Engineer: The target is heat shock protein HslJ from Taibaiella: MRYLLVLSLFALASCSATRQTGKSADTAAKASLKGTVWTLSRIPGTEMEKTRKPVTILLSDTSARYGGYGGCNGYGGDYVLNGDSLKLGEVLATMMACKPGSHTENNFFKALRETNMYQISGDKLLLKNGNTTLAELTRSKKD

The starting nanobody, numbered sequentially along its chain, is: QVQLVESGGGLVQPGRSLRLSCAASGYTISNKIMAWYRQAPGKQRELVASINWLGITDYADSVKGRFTISRDNGKNTVYLQMNSLKPEDTAVYYCNVVGTNYWGQGTQVTVSS

Folding the sequences together gives this model.
């Protein structure tokens, strides 16, 4: 489903010693928005406290739903995706009281609610409102 | 008509196990976040465990390592396996579809010698 096999036979065979400087090897595995677990790296303008486990989002590639761990509560909702346009709608979360002084979950949920676009560059996902970056996430590795 | 029915509660001695079930009818839970809450006498209702539609789970610190939430979408049912039960686990346990007012009636768990 998310593997578009682009068999681009670069003429590596020509091997004219023209090195593409690791270009093809470095970019062989591009992350797709859906079906990838993303771990929150930064919310611009805020500091993030340590959480019990990484803050994550996964957008399903088989339905229009997303979910993850918000820093305190589990959460989810429905998304609408059209090209680079992304709406995450209402964030539904469990009702655990978070630690006093923690801010990450509230800031992250606010970023989700305000998202209207996204951008992926390599292993990085930017959730955006127009040109403003609301959250930066990194592709998670399965541990 | 949406209905969540909890079962599997009872009176057990400390250190024993119970398995709670929450069967949903009139509502498909396969794409929902499901949660178990509990309420002890004189206390506020508290979250125990949650599981989302991807199978990602979370637990209250007081039960982590002892309780396991799971789901069987084919049976439209969520489970809570409760091991190493302690007297402080005594409560009415409720199942909830997160983000809705759909709650079960509750099932009593009493842990006492």
């Amino acid at each position: 489903m998310r593997y578009l096999l682009v068999l681009s036979l670069f003429a590596l065979a020509s091997c004219s010693a023209t090195r593409q400087t690791g270009k093809s090897a470095d970019t062989a595995a591009k992350a797709s928005l859906k079906g990838t677990v993303w771990t929150l790296s930064r919310i611009p303008g805020t500091e993030m406290e340590k959480t019990r486990k990484p803050v994550t989002i996964l957008l399903s590639d088989t339905s229009a739903r997303y979910g993850g761990y918000g820093g305190c509560n589990g959460y989810g909702g429905d998304y609408v995706l059209n090209g680079d346009s992304l709406k995450l709608g209402e964030v539904l979360a469990t009702m655990m009281a978070c630690k006093p002084g923690s801010h990450t979950e509230n800031n992250f949920f606010k970023a989700l609610r305000e998202t209207n676009m996204y951008q992926i560059s390599g292993d990085k996902l930017l959730l955006k409102n127009g040109n403003t970056t609301l959250a930066e996430l990194t592709r998670s590795k399965k541990d | 008509q949406v209905q969540l029915v909890e079962s599997g509660g009872g009176l057990v001695q400390p250190g024993r196990s119970l398995r709670l079930s929450c069967a949903a009818s009139g509502y498909t839970i396969s794409n929902k976040i499901m949660a178990w809450y509990r309420q002890a006498p004189g206390k506020q209702r508290e979250l125990v465990a949650s599981i989302n539609w991807l199978g990602i789970t979370d637990y209250a610190d007081s039960v982590k390592g002892r309780f396991t939430i799971s789901r069987d979408n084919g049976k439209n049912t969520v489970y809570l396996q409760m091991n190493s039960l302690k007297p402080e686990d005594t409560a009415v346990y409720y199942c909830n579809v997160v983000g809705t007012n759909y709650w079960g009636q509750g099932t009593q768990v009493t842990v006492s010698s």

Analyst: All structures and outcomes here are computed predictions, not laboratory measurements.

Engineer: Binder Ile33, in CDR1, rests on target Tyr75, and Ser50, in CDR2, grazes target Thr94. How would binding shift with Ile33 to Val and Ser50 to Arg?

Analyst: It would likely weaken, according to the prediction, so the starting design remains the running best. No reliable pose emerges. Valine may offer too little surface, or arginine may be too bulky, but this mutant cannot separate the two.

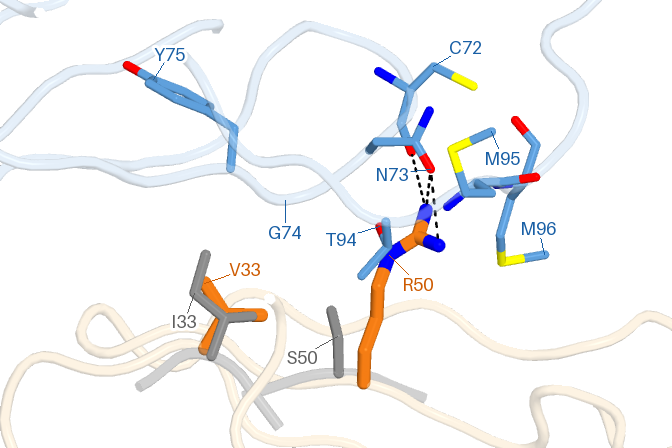
Ile33 to Val and Ser50 to Arg near target Tyr75 and Thr94, with old side chains gray, new ones orange and target residues blue. In every panel, a dashed line is a polar contact in that particular model; the discussion ignores those that don't recur across predictions.

Engineer: Binder Asn31, in CDR1, lies against target Arg65 and makes a backbone hydrogen bond to it, while Thr100 in CDR3 has no stable contact. How does Asn31 to Ser with Thr100 to Ser fare?

Analyst: About equally in the prediction, and neither is kept. Ser31 still touches Arg65 without the hydrogen bond, which seems dispensable. Ser100 stays off the interface.

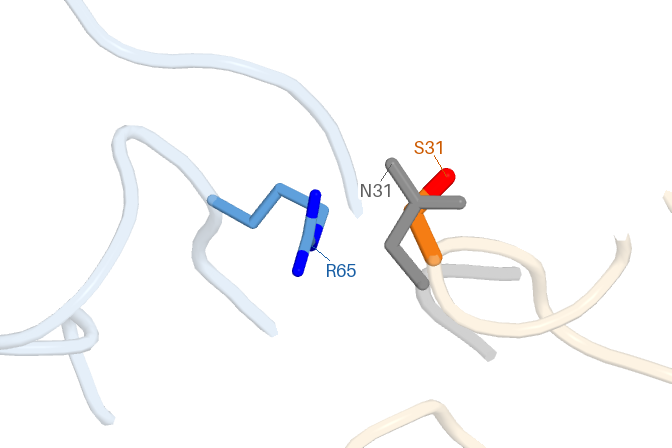
Asn31 to Ser beside target Arg65.

Engineer: Binder Val98, in CDR3, sits against target Ala93 and Thr94. Does Val98 to Ile bind more tightly or more loosely?

Analyst: More loosely, by prediction, so valine stays. The complex has no dependable pose to inspect, though there may be little room for an extra carbon against this loop.

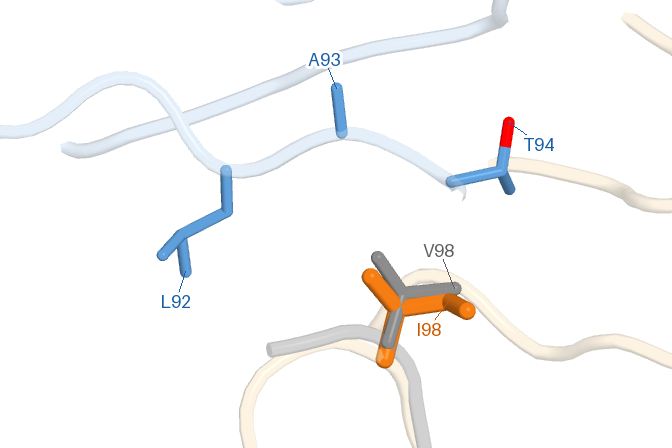
Val98 to Ile beside target Leu92, Ala93 and Thr94.

Engineer: Binder Ser30, in CDR1, makes no lasting contact, and Trp53, in CDR2, leans on target Arg65 and Tyr66. Ser30 to Phe with Trp53 to Phe: keep or toss?

Analyst: Keep; predicted binding improves, making this the running best. Phe30 meets Arg65, while Phe53 holds the old contacts and adds target Gly76 and Gly77. Binder Ile33 also reaches Gly76, and Lys32 no longer sits near the like charge of Arg65. Glycines leave the strand exposed, which may suit a flat ring, but neither change can be credited alone.

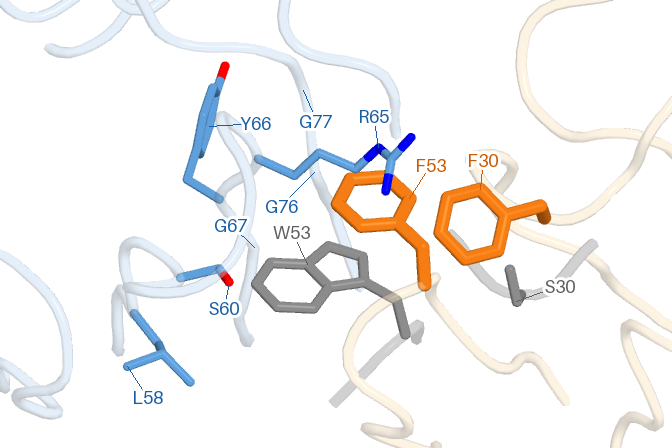
Ser30 to Phe and Trp53 to Phe near target Arg65, Tyr66, Gly76 and Gly77.

Engineer: Binder Asn31 now only brushes target Arg65, and Asp58, in CDR2, forms salt bridges with target Arg52 and Lys53. Do Asn31 to Asp and Asp58 to Asn leave affinity intact?

Analyst: Predicted affinity actually increases, and both join the running best. Asp31 lies against Arg65 and forms a salt bridge with it. Asn58 trades its salt bridges for contact with target Tyr69 and a hydrogen bond to the Cys72 backbone, while binder Trp103 loses target Met95. Unlike aspartate, an amide can donate a hydrogen bond, which may help, though either change could account for the gain.

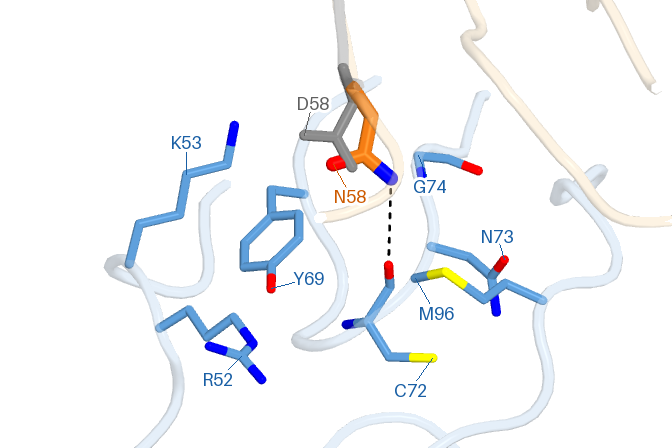
Asp58 to Asn among target Arg52, Lys53, Tyr69 and Cys72.

Engineer: With binder Asp31 paired to target Arg65 and Ser50 skimming target Thr94, what would Asp31 to Gln and Ser50 to His do to binding?

Analyst: It is predicted to weaken sharply, so both are dropped. No trustworthy pose remains. This is another loss involving a larger residue at 50, so crowding is plausible, although Gln31 may contribute.

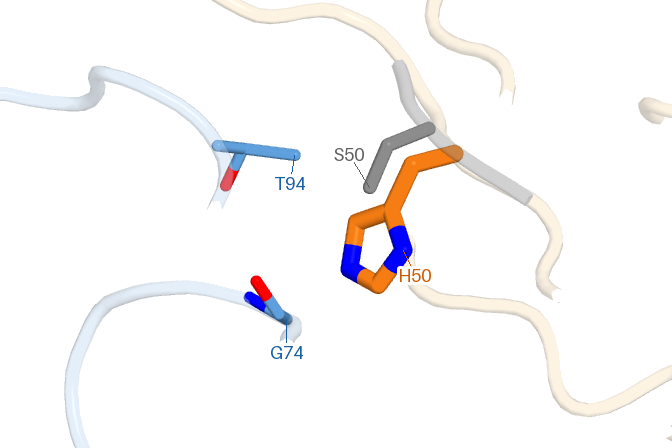
Ser50 to His near target Gly74 and Thr94.

Engineer: Binder Asn58 touches target Tyr69 and hydrogen bonds to the Cys72 backbone. How does Asn58 to Leu compare with the running best?

Analyst: It fares worse in the prediction and is set aside. Leu58 contacts Tyr69 and target Asn73 but cannot make the side-chain hydrogen bond. A greasy group of similar size seems a poor substitute in this polar spot.

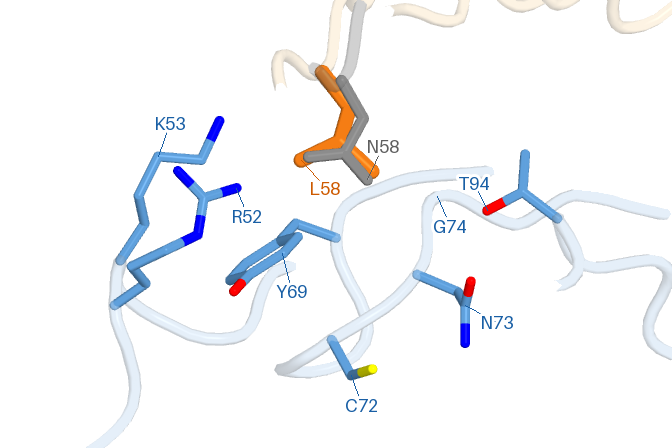
Asn58 to Leu near target Tyr69, Cys72 and Asn73.

Engineer: Binder Ile33 now touches target Tyr75, Gly76 and Leu92. Is binding tighter or looser with Ile33 to Phe?

Analyst: Much tighter, by prediction, and this becomes the running best. Phe33 spans target Gly74, Tyr75, Leu92, Ala93 and Thr94. Binder Phe53 also gains Leu92, and Leu54 gains target Arg65. The broad ring probably fills the space between the strand and the neighboring loop better than isoleucine does.

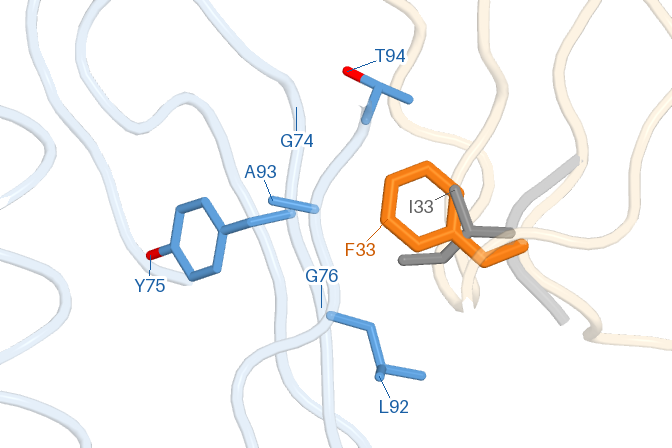
Ile33 to Phe among target Gly74, Tyr75, Leu92, Ala93 and Thr94.

Engineer: In CDR2, binder Asn52 hydrogen bonds to the backbone of target Tyr75, and Phe53 covers target Arg65, Gly76, Gly77 and Leu92. Keep or toss Asn52 to Leu with Phe53 to Trp?

Analyst: Toss; predicted binding worsens. Leu52 lies on target Gly67, Tyr75 and Gly76 without the hydrogen bond. Trp53 gains one to the target Tyr66 backbone but loses Leu92, and binder Asn58 shifts its bonding from target Cys72 to Lys53. Losing the anchor at 52 may matter, as may the larger ring.

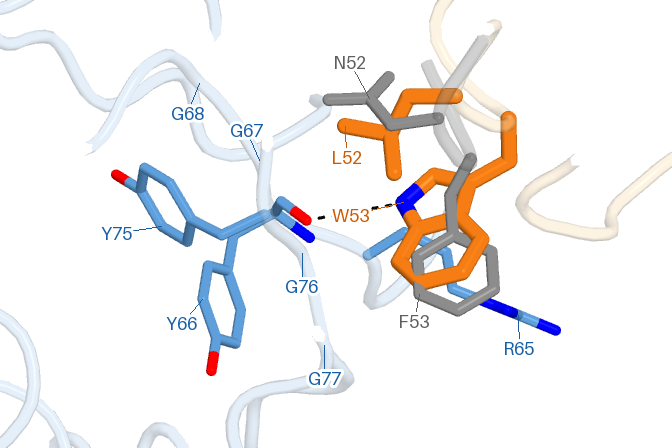
Asn52 to Leu and Phe53 to Trp near target Tyr66, Gly67, Tyr75 and Gly76.

Engineer: In the running best, binder Asn58 touches target Tyr69 and hydrogen bonds to target Arg52 and the Cys72 backbone. Does affinity survive Asn58 to Trp?

Analyst: No, predicted affinity drops steeply, so asparagine stays. Trp58 keeps Tyr69 and the Cys72 bond and adds target Met96, but loses Arg52. The Cys72 bond alone is apparently not enough; the site seems to favor a compact, polar residue.

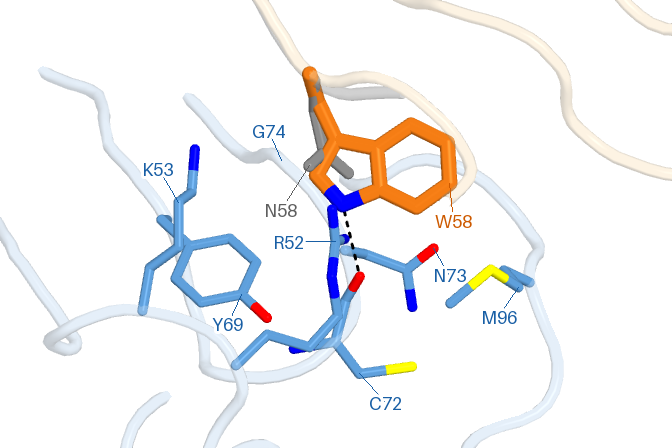
Asn58 to Trp near target Arg52, Tyr69, Cys72 and Met96.

Engineer: Binder Asn52 bonds to the target Tyr75 backbone, and Tyr59, also in CDR2, bonds through its own backbone to target Arg52. How would binding respond to Asn52 to Tyr and Tyr59 to Glu?

Analyst: The prediction is a large weakening, and neither carries forward. Glu59 preserves its backbone bond. Tyr52 bonds to the backbone of target Tyr66 and Gly77 instead of Tyr75, while binder Phe53 loses target Gly76, Gly77 and Leu92. Tyrosine may be displacing its neighbor, though Glu59 cannot be cleared.

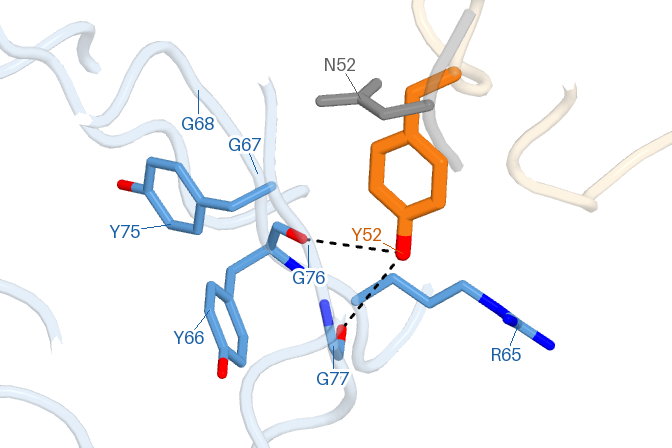
Asn52 to Tyr near target Tyr66, Gly67, Tyr75, Gly76 and Gly77.

Engineer: Binder Ser50 hardly reaches target Thr94. How does Ser50 to Asn fare on its own?

Analyst: Far worse in the prediction, so serine remains. Asn50 presses on Thr94, and binder Asn58 loses its bond to target Cys72 while gaining one to Lys53. Even modest extra bulk seems to disturb the fit, consistent with the arginine and histidine mutants.

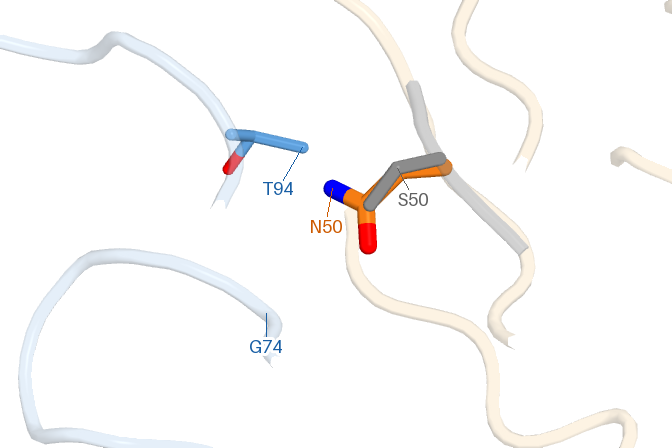
Ser50 to Asn beside target Gly74 and Thr94.

Engineer: Binder Phe53 lies across target Arg65, Gly76, Gly77 and Leu92. Does Phe53 to Leu tighten or loosen binding?

Analyst: Neither; it is predicted to bind about as well, and Phe53 is retained. Leu53 keeps those contacts except Leu92, which binder Val98 picks up along with target Thr94. A medium-sized hydrophobic group appears sufficient, aromatic or not.

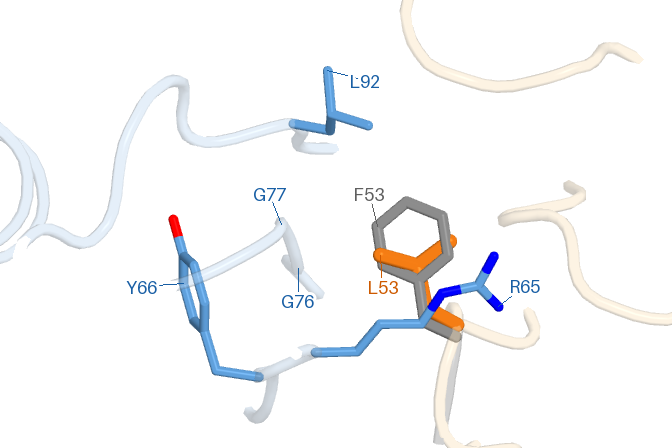
Phe53 to Leu near target Arg65, Gly76, Gly77 and Leu92.

Engineer: Binder Asp31 now makes a backbone hydrogen bond to target Arg65, and Ala35, in CDR1, just grazes target Thr94. Asp31 to Asn with Ala35 to Ser: keep or toss?

Analyst: Either, since predicted binding is essentially unaffected; the running best stands. Both contacts persist. A backbone bond needs no particular side chain, so the charge at 31 seems unimportant in this design.

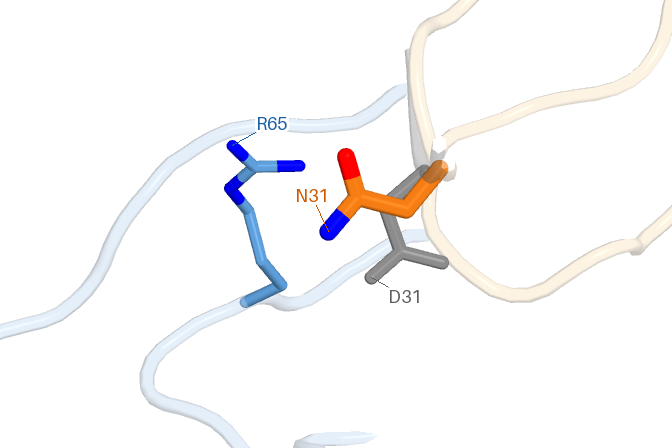
Asp31 to Asn beside target Arg65.

Engineer: Binder Phe33 fits against target Gly74, Tyr75, Leu92, Ala93 and Thr94. Is affinity preserved with Phe33 to Tyr?

Analyst: No, predicted affinity falls, and phenylalanine stays. Tyr33 adds hydrogen bonds to the backbone of Gly74 and Tyr75 but loses Ala93. Those bonds may not repay the cost of taking a hydroxyl out of water and fitting it into a snug site.

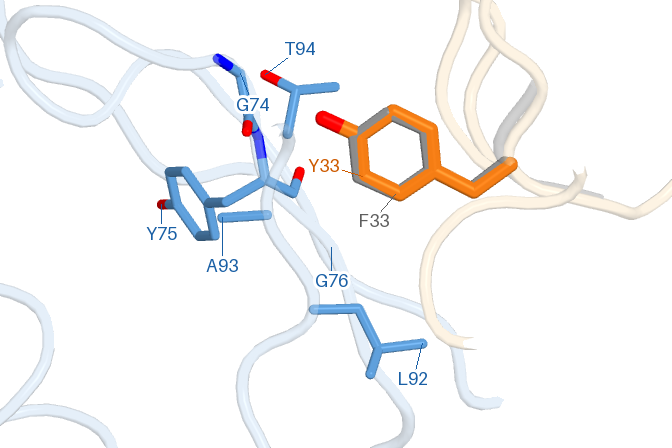
Phe33 to Tyr among target Gly74, Tyr75, Leu92, Ala93 and Thr94.

Engineer: Given the backbone bond from binder Asp31 to target Arg65, how would binding shift with Asp31 to Thr?

Analyst: It would probably not shift, the prediction says, so Asp31 remains. Thr31 loses the bond and only skims Arg65, suggesting that this position contributes little.

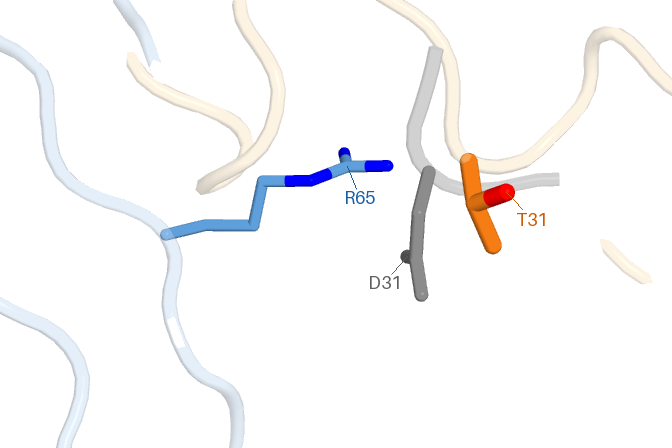
Asp31 to Thr beside target Arg65.

Engineer: Binder Phe33 bridges the target's Tyr75 strand and Leu92 loop, and Leu54, in CDR2, rests on target Leu58, Arg65 and Tyr66. How does Phe33 to Met with Leu54 to Ser fare?

Analyst: Far worse in the prediction, so both are discarded. Met33 keeps only target Gly74 and Tyr75, and Ser54 scarcely touches Leu58. Binder Asn52 also loses its Tyr75 bond, and Phe53 slips off target Gly76 and Gly77. Reduced hydrophobic packing at either position could be responsible.

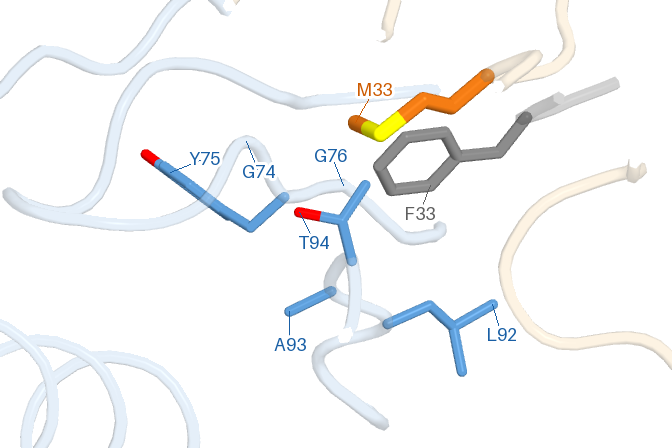
Phe33 to Met near target Gly74, Tyr75, Leu92, Ala93 and Thr94.

Engineer: Which design is best overall?

Analyst: The one combining Ser30 to Phe, Asn31 to Asp, Ile33 to Phe, Trp53 to Phe and Asp58 to Asn. It has a confidently modeled interface and is predicted to bind far better than the starting nanobody.

Its sequence is: QVQLVESGGGLVQPGRSLRLSCAASGYTIFDKFMAWYRQAPGKQRELVASINFLGITNYADSVKGRFTISRDNGKNTVYLQMNSLKPEDTAVYYCNVVGTNYWGQGTQVTVSS

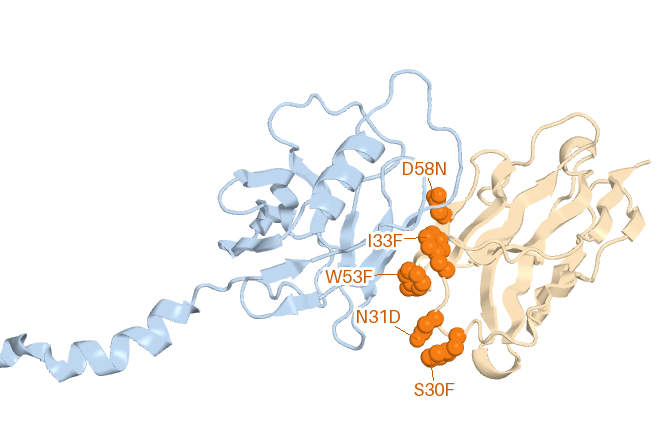
The whole final complex, with the target pale blue, the binder pale orange and side chains that differ from the start as orange spheres.

Engineer: What does this target want from a binder?

Analyst: The predictions favor hydrophobic cover over its glycine-rich strands, held by compact polar residues. Binder position 33 is clearest: phenylalanine, spanning target Tyr75 and the loop from Leu92 to Thr94, beats isoleucine and tyrosine. At 53, phenylalanine or leucine suits target Gly76 and Gly77, with Leu54 alongside on target Leu58.

Asparagine is favored at 58, bonding to target Arg52 and Cys72, and probably at 52, bonding to target Tyr75, though 52 is never changed alone. Framework Tyr37 and Leu47, both untested, hold the target loop from Thr94 to Met96. Position 31 accepts several small polar residues.

The predictions argue against enlarging binder Ser50 or Val98, adding a hydroxyl to Phe33, or putting large or greasy side chains at 52 and 58, even where they add contacts.